# A nanobody against a DUF995 domain-containing protein

The starting design was a 125-residue nanobody that set all three CDR loops, and a little framework, against the strands and loops of a DUF995 domain-containing protein from Alphaproteobacteria. Every structure and outcome here was computed, and none came from a laboratory measurement.

Target: MFRTLMITATAVLFSTAAFADPMATRYDNTTVITNAKGEVTKIHYNKDNTFEAMGPQGTMKGTWAITDGTLCLTQTEPAPAADAKPICNPVAEHAVGDKWEMGEGDAKVMIELVAGR

Starting nanobody: QVQLVETGGGLVQTGGSLRLSCKASGRTNSIHLVGWFRQAPGKERDFVAKILVLFGVETYADSVKGRFTISRDNASNMVYLLMNNLKPEDTAVYYCAAGLAGSLVNSYIFDYDYWGQGTQVTVSS

The two are predicted to dock like this:
Amino acid sequence: MFRTLMITATAVLFSTAAFADPMATRYDNTTVITNAKGEVTKIHYNKDNTFEAMGPQGTMKGTWAITDGTLCLTQTEPAPAADAKPICNPVAEHAVGDKWEMGEGDAKVMIELVAGR
Amino acid sequence: QVQLVETGGGLVQTGGSLRLSCKASGRTNSIHLVGWFRQAPGKERDFVAKILVLFGVETYADSVKGRFTISRDNASNMVYLLMNNLKPEDTAVYYCAAGLAGSLVNSYIFDYDYWGQGTQVTVSS
């Protein structure tokens, strides 16, 4: 008495997915960060992995990179100290016109992705 | 490569005010986080307030909200802590601290790379 086990192999199509660039909507646009006092920092992210930031304490330029959902900014201007460290925060994809918050409690900031530069 | 020096501590009565100052010197261009901590006798060092420099974001411990104000003058490399409505529980050595990294979502004691020597604040009843 032979039990024929029909194993149906469902072929899961593994496509080579192009990893989405969570920064793509930022490249021609402005990331606007407003703190609880209403002070504004504007950041321009470029596709060549550079950035320019203009904030309440002055301007900064540098490079950006993403590792495991963390966006890290490395200062190049003003010239950094030899032991300088990057500024790192969570990042997610957003559309132009999106508003979201980051930080906790009274220290929350409002972030907006604004069309144009 | 950064030195921090606190001044402005002293003896004050309950309900009084003090302004602490912190002078940063040396290679200050890459300071992204500045904060104040305090340590009472027999206790651990506690967070008081911080500024995330690029964004100007201020964060305060719950015990000092509404009474203390942190501020920074970039041109002079001065950091201030204005302390109003002081209580005996505010008695501590106050430390200025500076971090070369910064984050909107994290602020732990090991995020600070440089520390001042501290200034004593004593609040009498």

With residues numbered sequentially along each chain, CDR1 lay against the target's Gln75 and the loop around Ala81. CDR2 reached target Ile33, Asn35, Lys37 and Thr41, while CDR3 ran from target Asp83 to Pro90. Each variant was compared with the incumbent, the best design up to that point.

## Ser30Glu and Gly56Glu

Ser30Glu in CDR1 with Gly56Glu in CDR2 was predicted to weaken binding greatly. Both positions kept their hydrogen bonds, but Glu30 brought a negative charge near target Asp83, and binder Leu100 and Tyr114 lost contact with that aspartate. Repulsion was a plausible cause, although Glu56, newly resting against target Pro56 and Gln57, may have contributed.

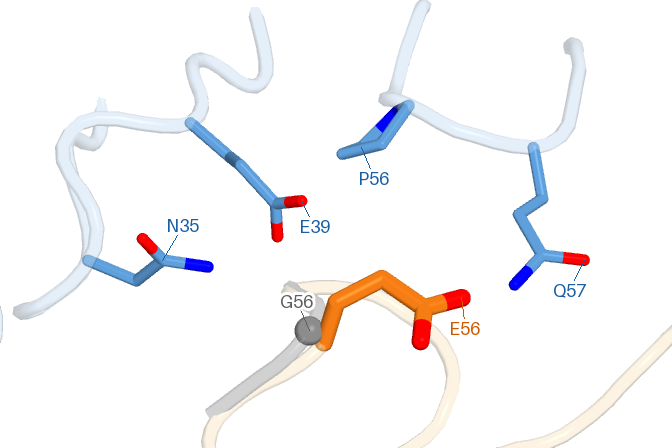
Gly56Glu near target Asn35, Glu39, Pro56 and Gln57, with the old side chain gray, the new one orange and target residues blue. Here and below, any dashes link polar atoms that lie close in one sampled model; the text follows the consensus of the predictions, so the two can differ.

## His32Phe

His32Phe in CDR1 gave a far poorer predicted binder. The histidine had hydrogen-bonded to target Gln75 while leaning on Ile87. Phenylalanine offers a ring without the polar nitrogens, which may explain the loss, but this variant could not be placed reliably on the target.

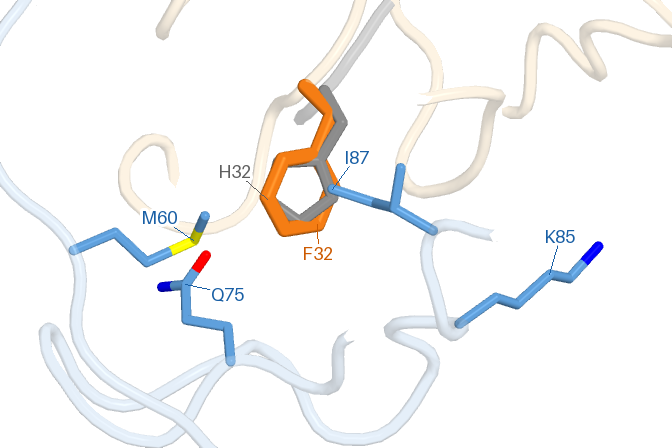
His32Phe beside target Met60, Gln75, Lys85 and Ile87.

## Leu54Asp and Gly102Tyr

Leu54Asp in CDR2 and Gly102Tyr in CDR3 were together computed to be highly unfavorable, and the binding pose became uncertain. Leu54 had rested on target Met60, an unpromising neighbor for a carboxylate. Gly102 had paired its backbone with that of target Cys88, where a large ring might not fit. Either mutation could have been responsible.

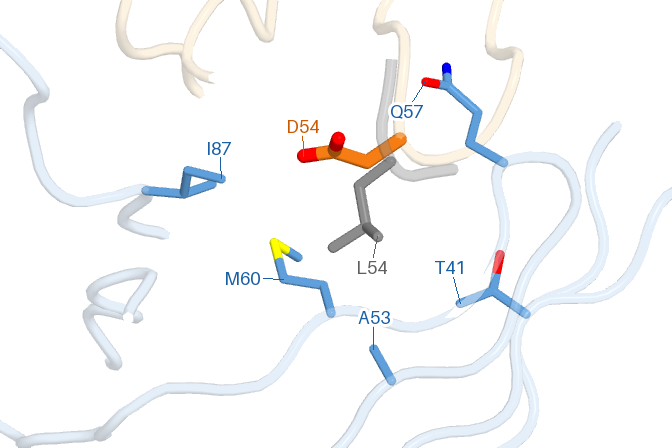
Leu54Asp among target Thr41, Ala53, Gln57, Met60 and Ile87.

## Gly102Tyr and Ser103Pro

For Gly102Tyr with Ser103Pro, both in CDR3, the predicted effect was strongly negative. Gly102 and Ser103 had both hydrogen-bonded to the backbone of target Cys88, and the serine also to Asn89. Their replacements only grazed this strand. Proline has neither a hydroxyl nor an amide hydrogen, and with bulky tyrosine beside it, the loop probably could not settle as closely.

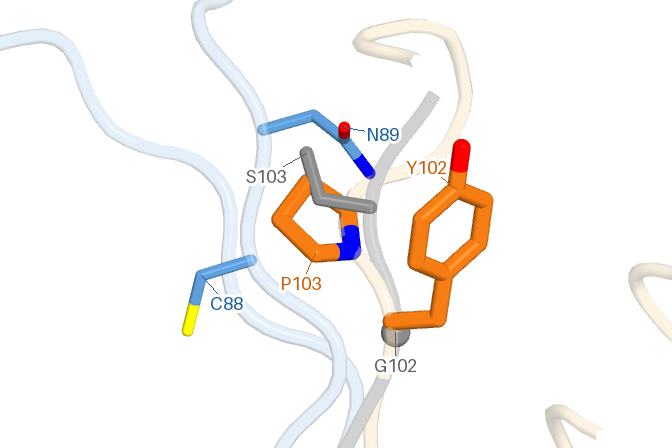
Gly102Tyr and Ser103Pro opposite target Cys88 and Asn89.

## Glu58Tyr and Tyr114Asn

Glu58Tyr in CDR2 with Tyr114Asn in CDR3 was predicted to destabilize the complex severely. Position 58 traded a salt bridge with target Lys37 for a hydrogen bond. The shorter Asn114 made no lasting contact, where tyrosine had reached target Asp83. Both charged target residues thus seemed less well served.

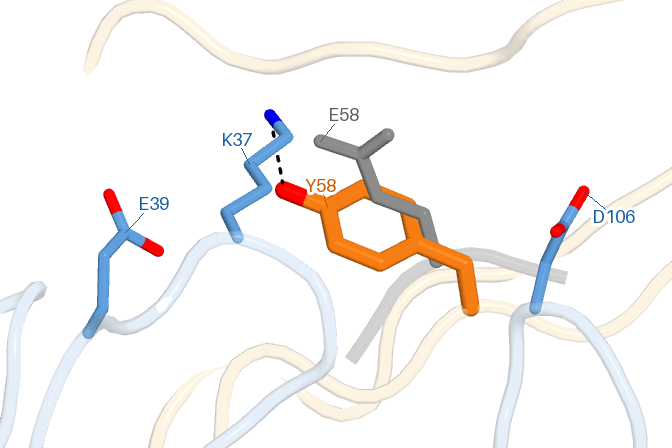
Glu58Tyr near target Lys37, Glu39 and Asp106.

## His32Asn and Ala101Ser

His32Asn in CDR1 and Ala101Ser in CDR3 produced a poorer predicted binder. Asn32 still touched target Ile87 but lacked the histidine's bond to Gln75, so polarity alone did not seem to suffice. Ser101 gained a hydrogen bond to the backbone of target Pro86, while binder Ser103 lost its bonds to target Cys88 and Asn89.

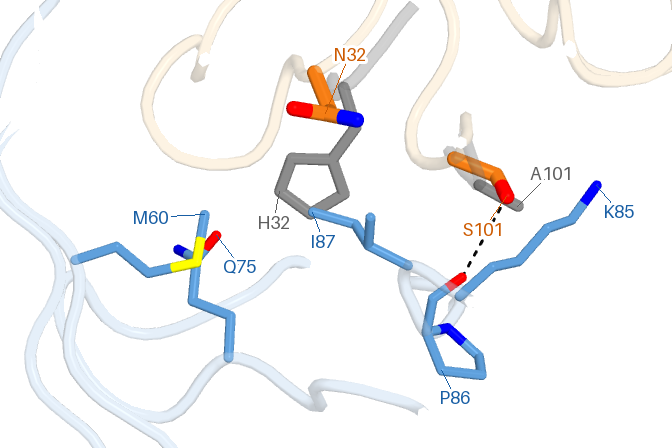
His32Asn and Ala101Ser with target Met60, Gln75, Lys85, Pro86 and Ile87.

## Gly102Ala

Gly102Ala in CDR3 was predicted to strengthen binding, and this variant became the incumbent. Alanine preserved the backbone pairing with target Cys88 and added a methyl group against Ile87, which binder Phe55 now touched as well. A small nonpolar addition apparently filled space without disturbing the pairing, and it may also have stiffened the loop.

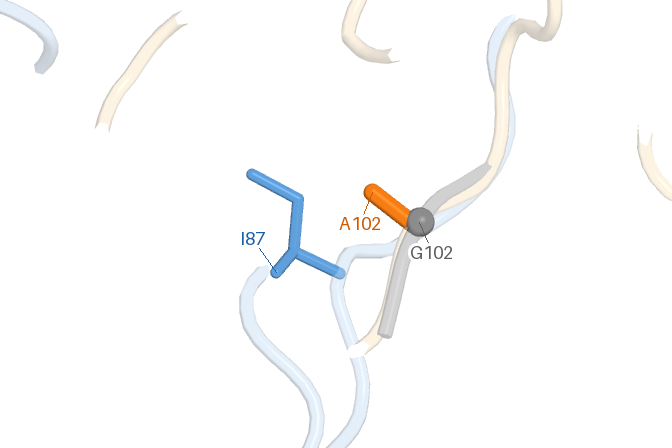
Gly102Ala next to target Ile87.

## Val57Arg

The predicted effect of Val57Arg in CDR2 was large and negative. Valine had sat against target Ala107, a compact nonpolar contact that a long, charged arginine would probably suit badly. No dependable pose emerged to confirm that reading.

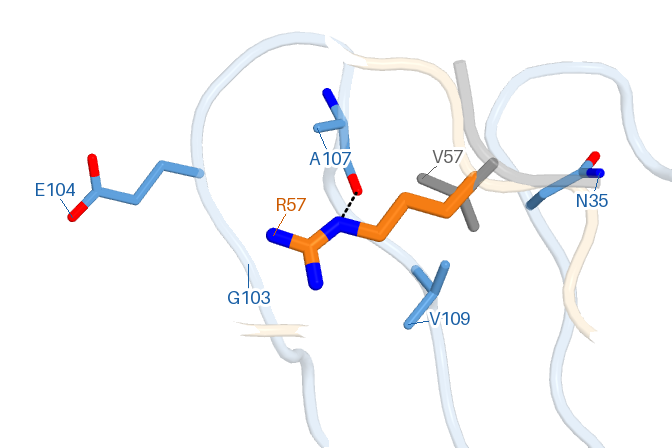
Val57Arg near target Asn35, Gly103, Glu104, Ala107 and Val109.

## Leu100Trp and Val105Phe

Leu100Trp and Val105Phe, both in CDR3, were predicted to weaken binding sharply. Trp100 stayed on target Lys85 but exchanged Asp83 for Ala84, and Phe105 kept target Met102 while losing Pro90. Binder Phe55 also left target Ile87, suggesting that the added bulk had shifted the wider interface.

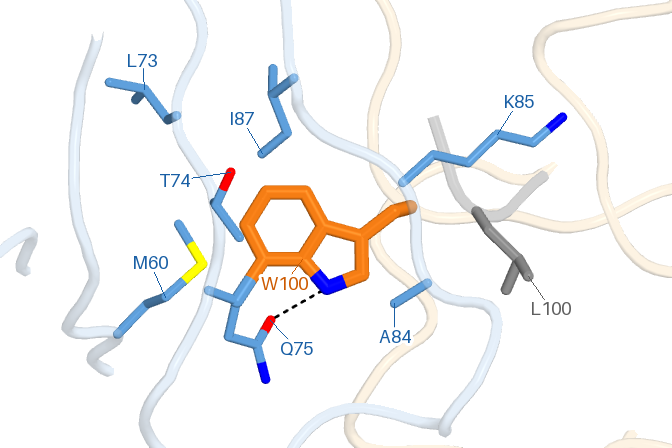
Leu100Trp with target Met60, Leu73, Thr74, Gln75, Ala84, Lys85 and Ile87.

## Asn29Glu and Ser107Glu

Asn29Glu in CDR1 with Ser107Glu in CDR3 was computed to be favorable, and both mutations entered the incumbent. Glu29 retained the backbone hydrogen bond to target Gln75 but gave up asparagine's contacts with Pro78 and Ala79. Binder position 107 had no persistent partner before or after. The contacts did not account for the gain, and neither mutation could be credited alone.

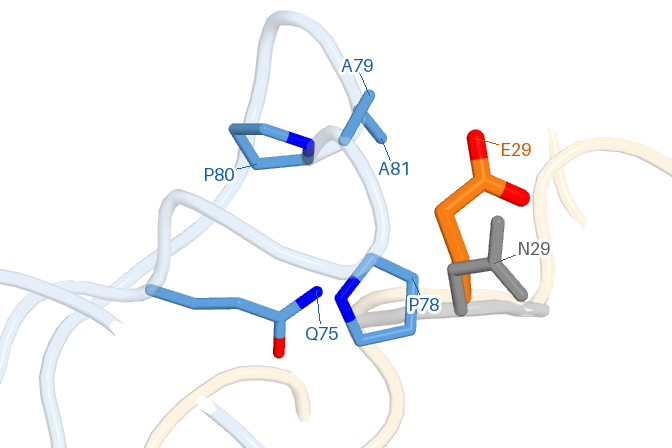
Asn29Glu beside target Gln75, Pro78, Ala79, Pro80 and Ala81.

## Glu29Ser and Ala101Ser

Glu29Ser in CDR1 and Ala101Ser in CDR3 were jointly predicted to destabilize the complex. Ser29 added a hydrogen bond to the backbone of target Ala79, and Ser101 added one to that of Pro86. However, binder Ala102 lost its pairing with target Cys88, and binder Phe55 came off target Ile87. These losses may have outweighed the new bonds.

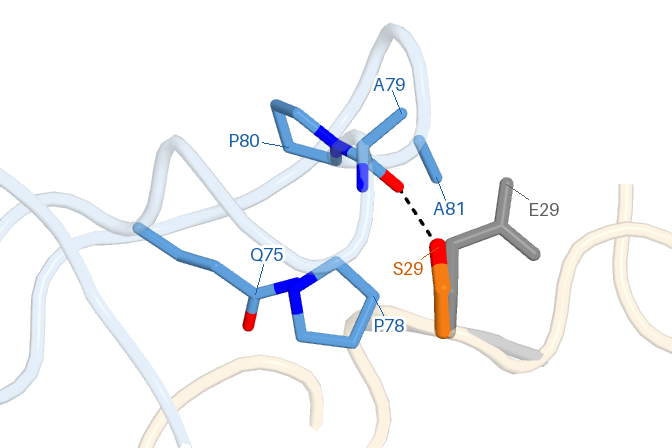
Glu29Ser beside target Gln75 and the loop from Pro78 to Ala81.

## Val53Gln and Ala102Leu

Val53Gln in CDR2 with Ala102Leu in CDR3 was a much poorer predicted binder, and its placement was unresolved. Val53 had only brushed target Gln57, whereas Ala102 had fitted against Ile87 and paired with Cys88. Crowding at position 102 would agree with the tyrosine variants, though each of these larger residues came with a second mutation.

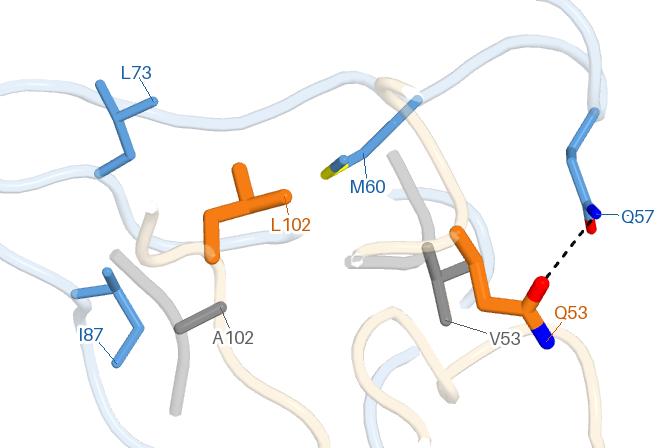
Ala102Leu and Val53Gln with target Gln57, Met60, Leu73 and Ile87.

## Ala101Ser

Ala101Ser alone was predicted to weaken binding. Serine kept alanine's contact with target Lys85 and again bonded to the backbone of Pro86, while binder Ala102 and Phe55 again lost target Cys88 and Ile87, respectively. Every variant carrying Ser101 had lost a hydrogen bond to target Cys88, so the hydroxyl probably drew CDR3 away from a more useful arrangement.

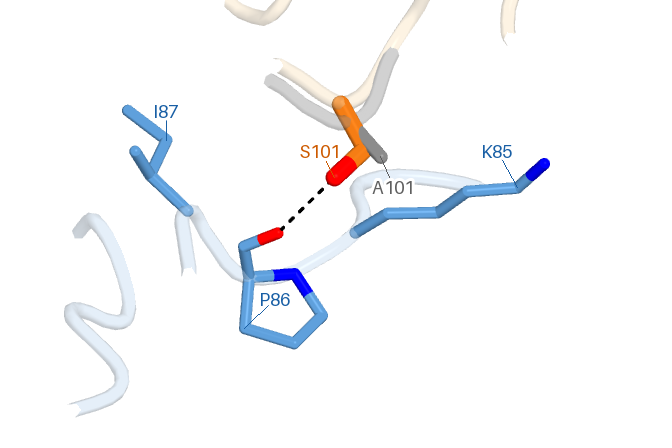
Ala101Ser against target Lys85, Pro86 and Ile87.

## Ser30Phe and Val53Ala

Ser30Phe in CDR1 and Val53Ala in CDR2 were computed to be very unfavorable, with no trustworthy pose. Ser30 had tucked against target Ala84 and hydrogen-bonded to the backbone of Ala81, a role that a bulky phenyl ring seemed unlikely to fill. Val53 had little target contact to lose, but it may have supported its own loop.

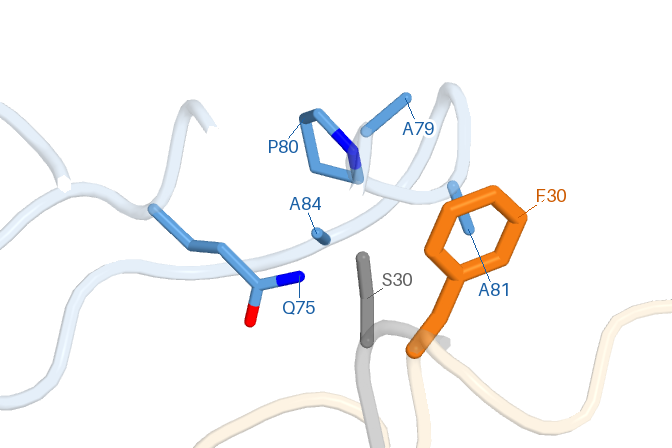
Ser30Phe near target Gln75, Ala79, Pro80, Ala81 and Ala84.

## Glu29Ser and Leu33Ala

Glu29Ser and Leu33Ala, both in CDR1, gave a better predicted binder, which became the incumbent. Ser29 kept the backbone bond to target Gln75 and restored the bond to Ala79, this time with the pairing at target Cys88 intact. Binder position 33 made no sustained target contact as either residue, so any effect there was presumably indirect. The two contributions were not separated.

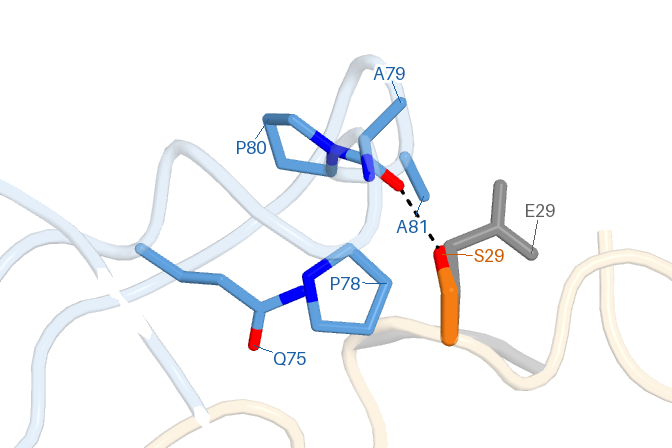
Glu29Ser with target Gln75, Pro78, Ala79, Pro80 and Ala81.

## Phe55Leu and Tyr114Lys

Phe55Leu in CDR2 with Tyr114Lys in CDR3 had a strongly negative predicted effect. Leu55 still covered target Ile33 and Thr41 but no longer reached Ile87. Lys114 turned a hydrogen bond with target Asp83 into a salt bridge, yet binder Ser103 lost its bonds to target Cys88 and Asn89. The new charge pair apparently could not offset these losses.

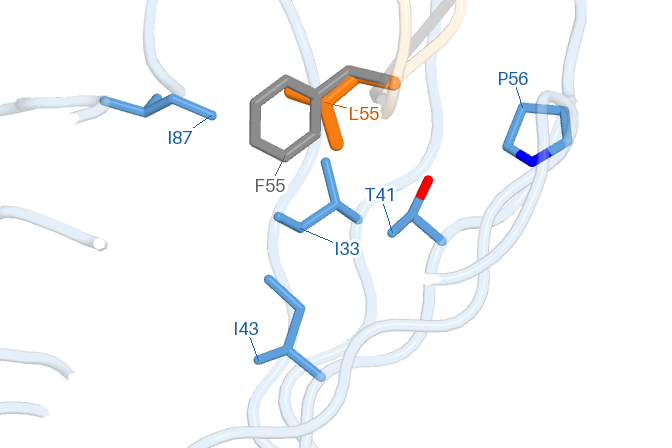
Phe55Leu among target Ile33, Thr41, Ile43, Pro56 and Ile87.

## The final design

The best design overall carried Asn29Ser, Leu33Ala, Gly102Ala and Ser107Glu. It was a far better predicted binder than the start, and its interface was modelled with confidence. Ala102 remained paired with target Cys88, although its packing against Ile87 was no longer evident.

Final nanobody: QVQLVETGGGLVQTGGSLRLSCKASGRTSSIHAVGWFRQAPGKERDFVAKILVLFGVETYADSVKGRFTISRDNASNMVYLLMNNLKPEDTAVYYCAAGLAASLVNEYIFDYDYWGQGTQVTVSS

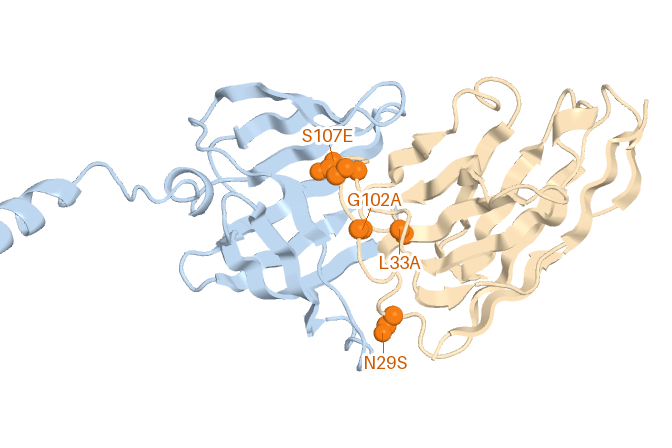
The final complex, with the target pale blue, the binder pale orange and side chains that differ from the start as orange spheres.

## What this target wanted

Above all, the predictions favored a close fit between CDR3 and target Cys88 and Asn89. That meant a small alanine at binder position 102, alanine rather than serine at 101, and a hydrogen-bonding serine at 103. Nonpolar Leu100, Leu104 and Val105 flanked this stretch.

In the binder's CDR1, they favored His32 for target Gln75 and Ile87, with small polar residues at 29 and 30 for the loop backbone. In CDR2, they favored nonpolar Leu54 and Val57, and an aromatic Phe55 spanning target Ile33, Thr41 and Ile87. Binder Glu58 and Asp113 complemented target Lys37 and Lys85, and binder Tyr114 reached target Asp83.

The predictions argued against added bulk at binder positions 30, 100, 102 and 105, charge at 54 or 57, and an acid at 30 near target Asp83, although most of that evidence came from paired mutations. They also disfavored new polar contacts that came at the expense of the hydrogen bonds to target Cys88.